Minibinder design against the sporulation protein YqfC

The target was the sporulation protein YqfC from Anaerofustis, or possibly one domain of it.

Target sequence: MKNFINDTKEKLTKSLQLPEEILLEKLNIEIMGNEKMNIINHKGIIFYSPENIRINTSSGLLSINGKDLLLSTLISEELIIEGQITSIEYII

The starting design was an 86-residue minibinder: MKPPYVQINEKIEKDGEEYIAIASASLNKKGKYEFVVLSGSYSGKEAYYIPPIEVDEEDISDILEFAEELPEEAGEILKKVIKELQ

A model of the two together, with the target as the first chain:
Amino acid sequence: MKNFINDTKEKLTKSLQLPEEILLEKLNIEIMGNEKMNIINHKGIIFYSPENIRINTSSGLLSINGKDLLLSTLISEELIIEGQITSIEYII
Amino acid sequence: MKPPYVQINEKIEKDGEEYIAIASASLNKKGKYEFVVLSGSYSGKEAYYIPPIEVDEEDISDILEFAEELPEEAGEILKKVIKELQ
């Protein structure tokens, strides 16, 4: 009964190899003041700390800097960052 | 509007080191449960993040076995999310 584990590993491989989703599911970023940021259709989180969050997206690596940053929502297609946001930049 | 949703964020201090663990479970548009987990030390340069795990409701208990193969912080937070979901 270990098929679930093997199926999960297979899905991980397929998820990492699906760049064509750019045409069907576009990155959407909503910023509410400097305190809340909603990111839709992200491709995962590279790094998290209360001062810096780095997110993989179809549009590149996104870096959010701030103070007391919290991932108030983290689901497959949506993440919400709350805190004091000081800068937002793409990193190549 | 939004499907049922559980998320737990934990900060863990151990031997002067700070760790973060975040996990969620949500019901997606296909009627399947999606689980997300993120963990790592604050001093590390990368978080441990797994692409979403999608299962039917009857398979949620199998995720407990998968959690045993994850780093301790990630596995434990995932188990807590499953308890809160049920």

The site spanned two stretches of the target, G44 to P50 and L71 to S76, both mostly strand, along with the N-terminal helix around F4. It offered hydrophobic side chains and exposed backbone, which the binder met mainly with its own strands.

Each step mutated the best binder so far, called the incumbent, and was compared with it. All structures and outcomes here were computed, with the modelled interface as the basis of judgment, and none was measured.

Step 1. Y to F at position 42 was predicted to bind better and became the incumbent. In a binder loop, the tyrosine had rested against target Y48 and P50. Phenylalanine kept these contacts and added target S49, while binder F66 picked up target L12. Removing the hydroxyl probably let the ring sit more comfortably on this largely nonpolar patch.

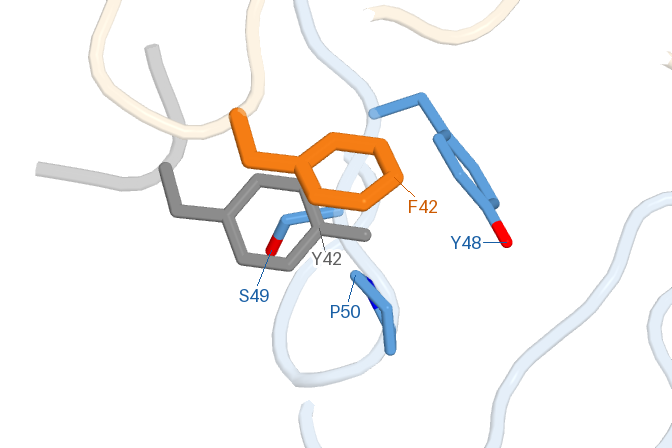
Y to F at position 42 beside target Y48, S49 and P50, with the old side chain gray, the new one orange and the target's residues blue. The close-ups each come from a single predicted structure, whose polar contacts are dashed; the text counts only contacts that most of the models share.

Step 2. Y to N at position 49 made binding far less likely, by the model, and was dropped. The tyrosine, on the binder's fourth strand, had lain over target G44 and I45, and without it no reliable complex was predicted. Glycine leaves an open surface that a flat ring can cover, whereas asparagine is probably too small and polar.

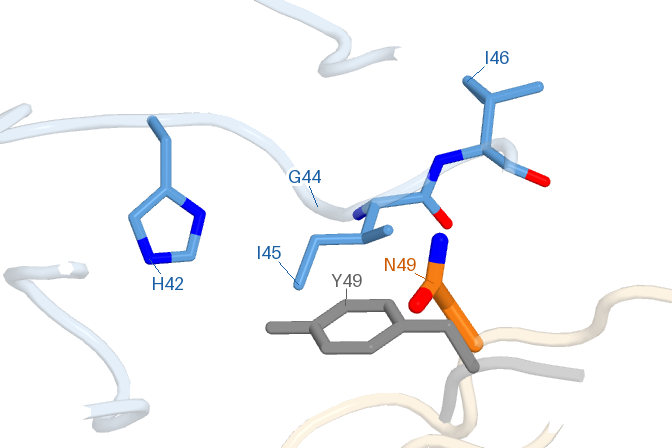
Y to N at position 49, laid onto the earlier pose, with target H42, G44, I45 and I46.

Step 3. With K to I at position 30, predicted binding was sharply reduced, and the lysine stayed. This binder loop residue had no consistent contact with the target, yet the variant could not be placed with confidence. The contacts did not explain the loss.

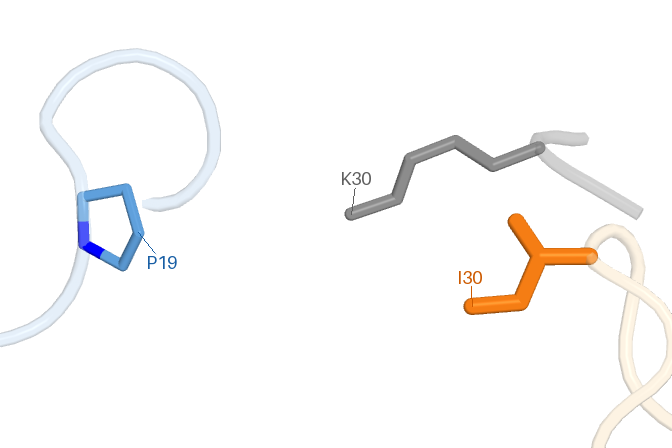
K to I at position 30, with target P19.

Step 4. V to A at position 36, with E to D at position 54, had a strongly negative predicted effect, and neither was kept. Binder V36, on the third strand, had pressed against target L74 and I75, while binder E54 only grazed target L16. The variant's placement was uncertain. A cavity left by alanine seemed the likelier cause, though the mutations were not separated.

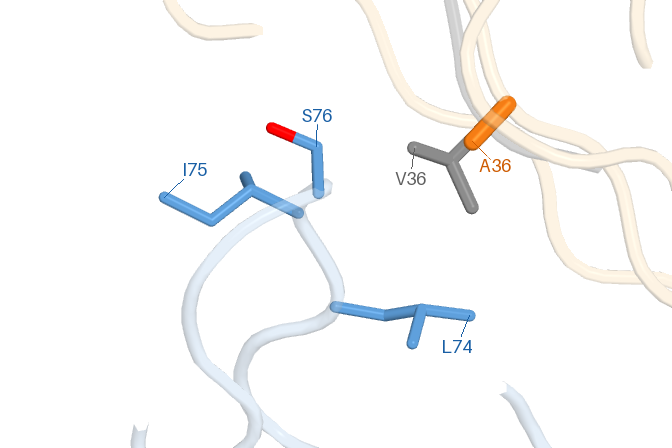
V to A at position 36, laid onto the earlier pose, with target L74, I75 and S76.

Step 5. K to E at position 45 and Y to L at position 48 improved the modelled interface, and both entered the incumbent. The binder's loop lysine had brushed target F47 and R54, and glutamate brushed only F47. Binder position 48 made no lasting contact either way, and binder F66 lost target L12. Removing a positive charge near the arginine may have helped, but neither mutation could be credited alone.

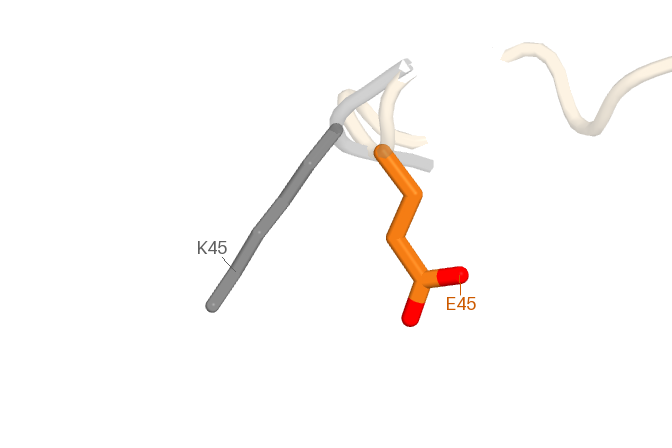
K to E at position 45, with the old binder laid onto the new pose and no target residue near enough to draw.

Step 6. I to L at position 20, with S to Y at position 24, was predicted to bind much worse and was discarded. On the binder's second strand, I20 had touched target Y48, and S24 had hydrogen-bonded to the backbone of target L74. No dependable pose emerged. Tyrosine may have been too bulky for the serine's place, although the leucine could also have contributed.

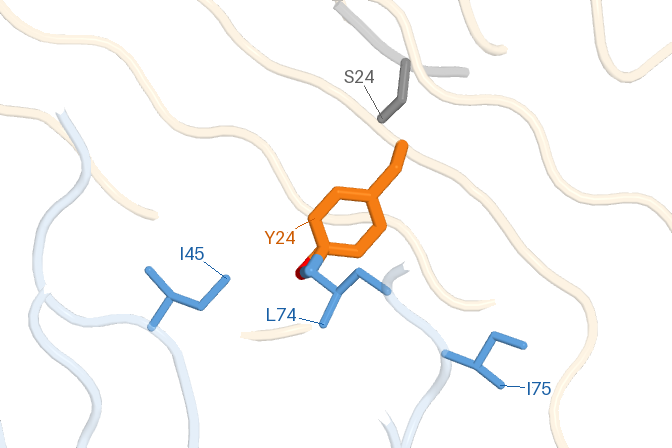
S to Y at position 24, with target I45, L74 and I75.

Step 7. After E to D at position 34 and F to K at position 42, the modelled interface deteriorated greatly, so the incumbent stood. Binder D34 preserved the hydrogen bond to target S76 and also packed against that residue. Binder K42 lost the ring's contacts with target Y48, S49 and P50, making it the more probable culprit.

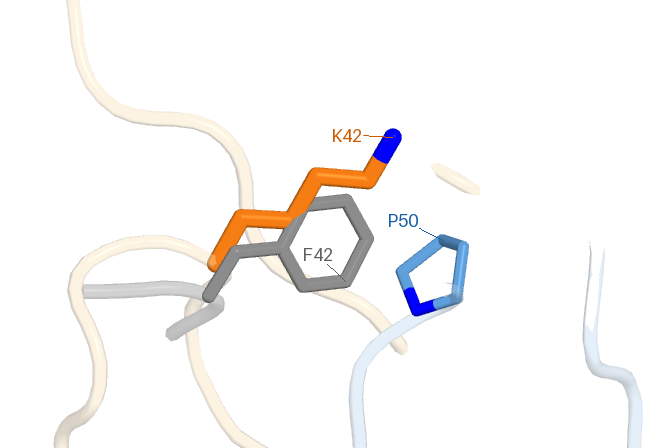
F to K at position 42, with the old binder laid onto the new pose, near target P50.

Step 8. F to H at position 42, with Y to A at position 49, left the design far less likely to bind, by the model, and was rejected. The original binder rings had covered target Y48 to P50 and target G44 and I45, respectively, and the variant had no trustworthy pose. Since replacing binder Y49 alone had been costly in step 2, this said little about histidine.

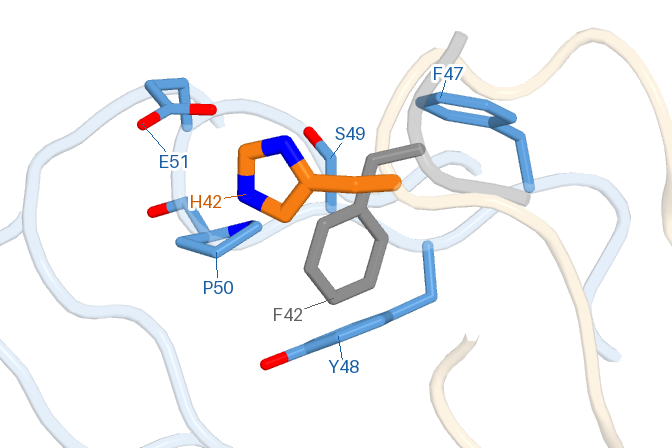
F to H at position 42, laid onto the earlier pose, with target F47 to E51.

Step 9. N to H at position 9 greatly reduced predicted binding and was not retained. The asparagine, on the binder's first strand, had hydrogen-bonded to the backbone of target L71. With histidine, the model settled on no clear arrangement. Histidine can also form hydrogen bonds, but its larger ring probably could not reproduce the amide's geometry.

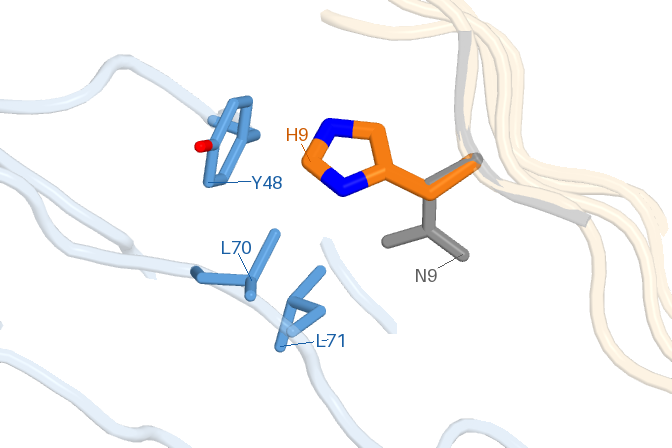
N to H at position 9, laid onto the earlier pose, with target Y48, L70 and L71.

Step 10. For Q to S at position 7 and P to T at position 52, the predicted effect was heavily negative, and both were dropped. Binder Q7 had hydrogen-bonded to the backbone of target L71, S72 and L74 and leaned on T73, while binder P52 had met target S76. The variant lacked a convincing pose. Serine was probably too short to span that backbone, though the proline's loss may also have mattered.

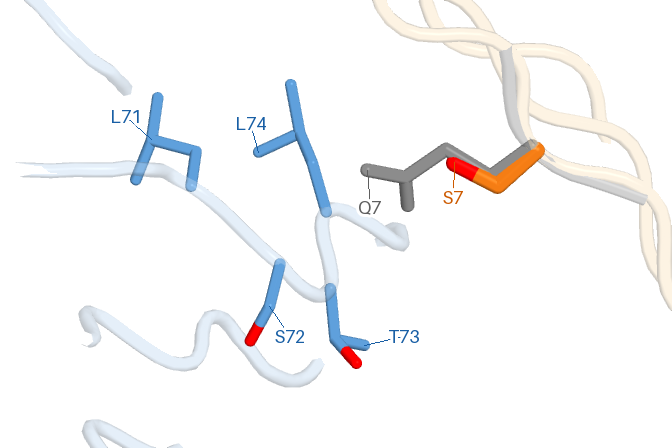
Q to S at position 7, laid onto the earlier pose, with target L71 to L74.

Step 11. S to R at position 26, with F to S at position 42, was predicted to bind far worse and was set aside. Binder S26 had barely reached target I75, whereas arginine packed against it and hydrogen-bonded to target S76. Binder S42, however, no longer held the target Y48 to P50 patch. The lost ring plausibly outweighed the new contacts.

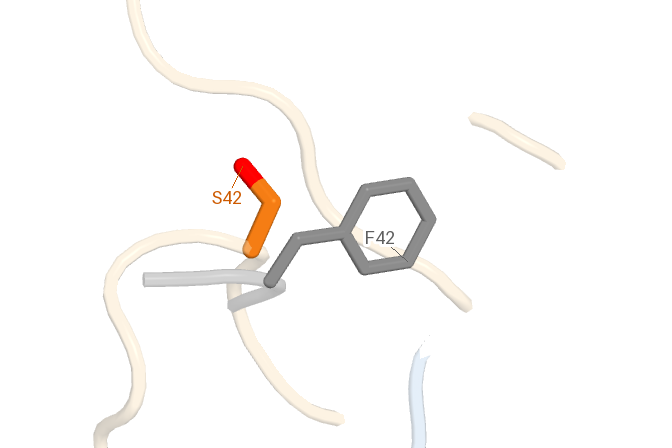
F to S at position 42, with the old binder laid onto the new pose and no target residue near enough to draw.

Step 12. F to D at position 42 and E to D at position 45 caused a large deterioration of the modelled interface, leaving the incumbent in place. Binder D42 only skimmed target S49 and P50 and lost Y48, while binder position 45 stayed in marginal contact with target F47. This again suggested that a polar side chain could not substitute for phenylalanine.

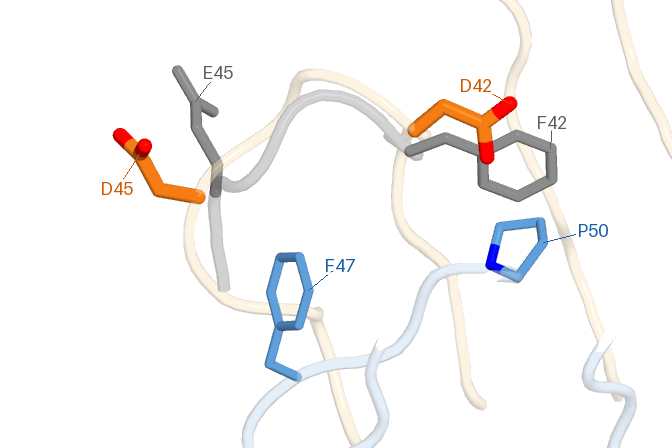
F to D at position 42 and E to D at position 45, with the old binder laid onto the new pose, near target F47 and P50.

Step 13. With I to M at position 63 and I to V at position 82, predicted binding improved, and the pair was carried forward. Binder I63, in the first helix, had touched target F4 in the starting design but no longer did so consistently. Methionine reached that ring, and binder I53 gained target T8. Binder position 82, in the second helix, stayed off the interface. Methionine's flexible reach was a plausible explanation, but it was not tested alone.

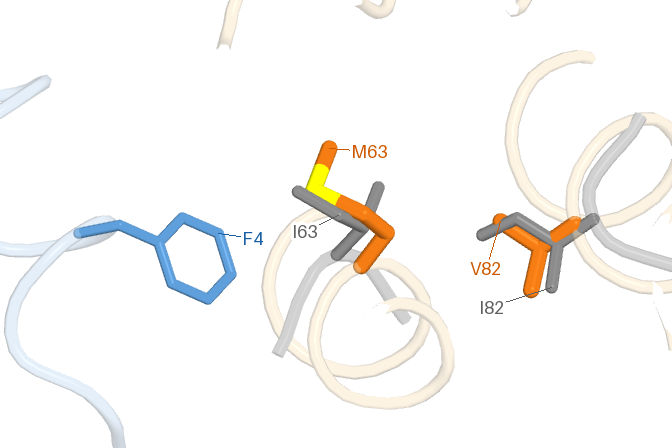
I to M at position 63 and I to V at position 82, with the old binder laid onto the new pose, near target F4.

Step 14. S to P at position 41 left predicted binding essentially unchanged and was not adopted. On the binder's third strand, either residue only brushed target F47 and Y48, which may explain the tolerance. Binder P51 lost its contact with target L12 at no evident cost.

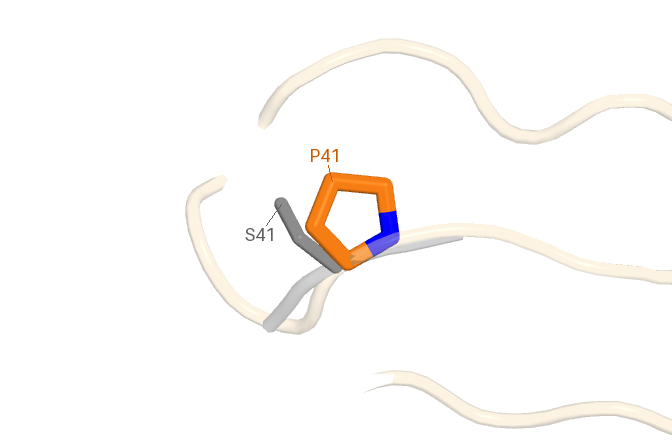
S to P at position 41, with no target residue near enough to draw.

Step 15. I to M at position 22 and P to Q at position 52 made the design much less likely to bind, by the model, and were discarded. Binder M22 kept target L71 but traded L74 for Y48, and binder Q52 added a backbone hydrogen bond to target S76. Elsewhere, binder Y5 gained a hydrogen bond to the target L74 backbone, and binder Y49 and I50 reached target H42 and L12, respectively. However, binder L38 lost target L74, and binder Q7 lost target S72 and T73. Looser packing around that leucine may have outweighed the gains.

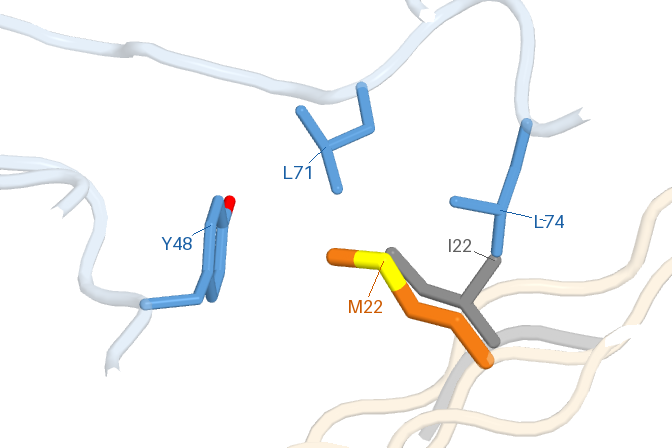
I to M at position 22, with target Y48, L71 and L74.

Step 16. Y to I at position 49 was predicted to bind far worse, so tyrosine remained. With the binder's ring gone from target G44 and I45, the model found no secure pose. Both polar asparagine and hydrophobic isoleucine had now fared badly here, suggesting that the ring's size and flat shape mattered beyond hydrophobicity.

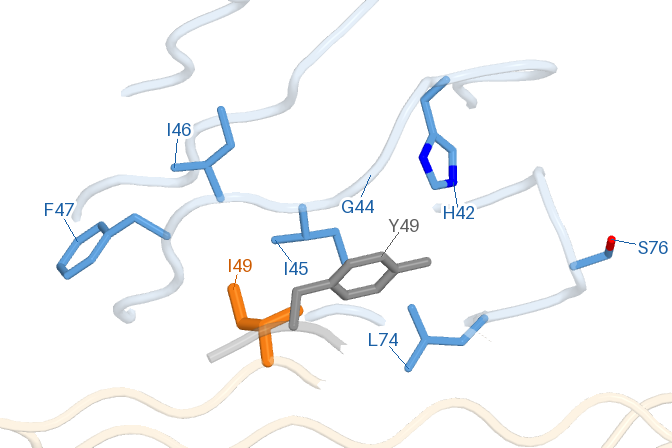
Y to I at position 49, with target H42, G44 to F47, L74 and S76.

Step 17. P to S at position 4 had a roughly neutral predicted effect and was not kept. Neither residue in this binder loop engaged the target steadily. Binder Q7 gained packing against target L74 and binder I53 lost target F4, with little apparent net consequence.

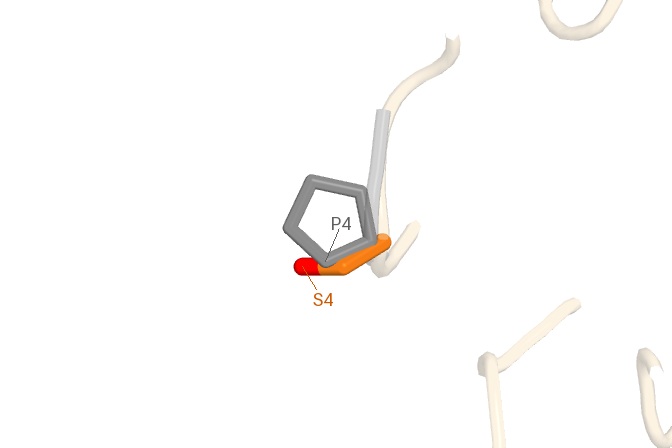
P to S at position 4, with no target residue near enough to draw.

Step 18. P to S at position 4, with Y to W at position 5, left predicted binding about the same, and the incumbent stood. On the binder's first strand, tryptophan kept the tyrosine's contact with target I75 and added T73. Binder E45 gained a backbone hydrogen bond to target R54 and binder Q7 packed against target L74, while binder P51 lost target L12. Since the serine alone was neutral, the larger ring appeared tolerated without benefit.

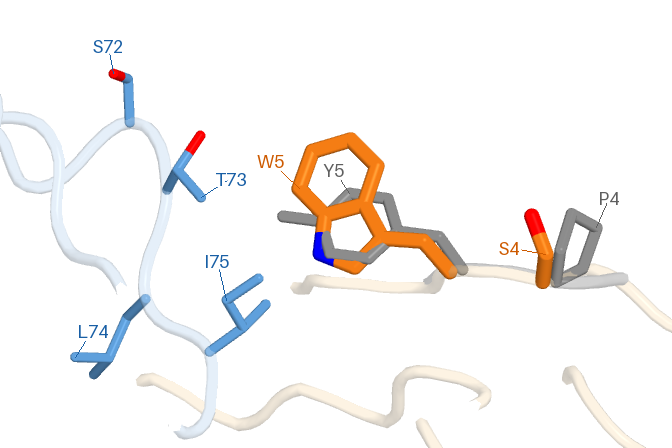
Y to W at position 5 and P to S at position 4, with target S72 to I75.

Step 19. S to W at position 26 and L to I at position 38 had a severely negative predicted effect and were rejected. Binder S26 had lightly touched target I75, and binder L38, on the third strand, had packed against target I45 and L74. The variant could not be positioned reliably. Crowding by tryptophan or isoleucine's different branching could each have been responsible.

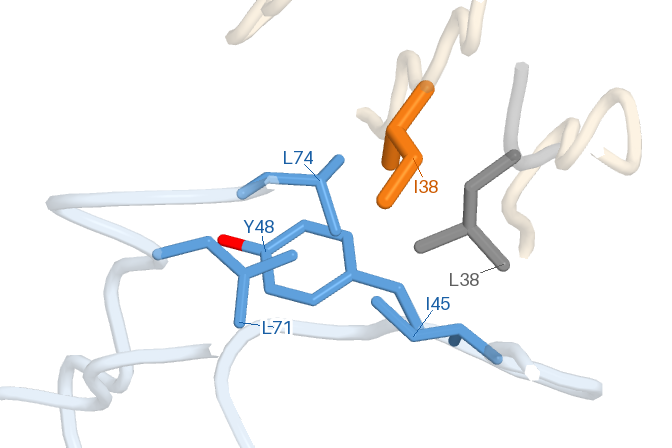
L to I at position 38, with target I45, Y48, L71 and L74.

The best design came from step 13 and carried F42, E45, L48, M63 and V82. It had a confidently modelled interface and was predicted to bind far better than the start.

Final sequence: MKPPYVQINEKIEKDGEEYIAIASASLNKKGKYEFVVLSGSFSGEEALYIPPIEVDEEDISDMLEFAEELPEEAGEILKKVVKELQ

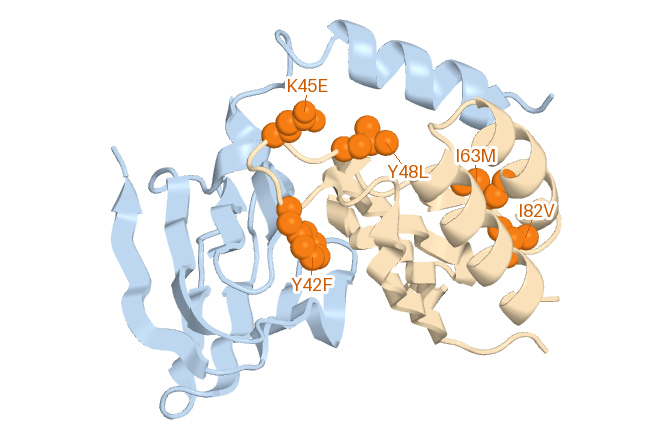
The final complex, with the target pale blue, the binder pale orange and the side chains that differ from the start as orange spheres.

Against this target, the predictions favored aromatic cover on the G44 to P50 stretch, with binder F42 over target Y48 to P50 and binder Y49 over target G44 and I45. They also favored polar side chains matched to the exposed backbone of target L71 to L74, namely binder Q7, N9 and S24, with binder I22, V36 and L38 packed around target L74. Of these positions, only 9, 42 and 49 were mutated alone, so the others were less certain. Binder Y5 covered target I75, and an acidic residue at binder position 34 hydrogen-bonded to target S76. At the target's N-terminal end, the favored design placed hydrophobic I53, V55 and M63 against target F4, and its E69 formed a salt bridge with target K9.

The predictions argued against small or charged residues at binder position 42, losing the ring at 49, histidine at 9 and, for unclear reasons, isoleucine at 30. They also disfavored variants that shortened the backbone-binding side chains or reshaped the packing around target L74, even when new contacts appeared elsewhere.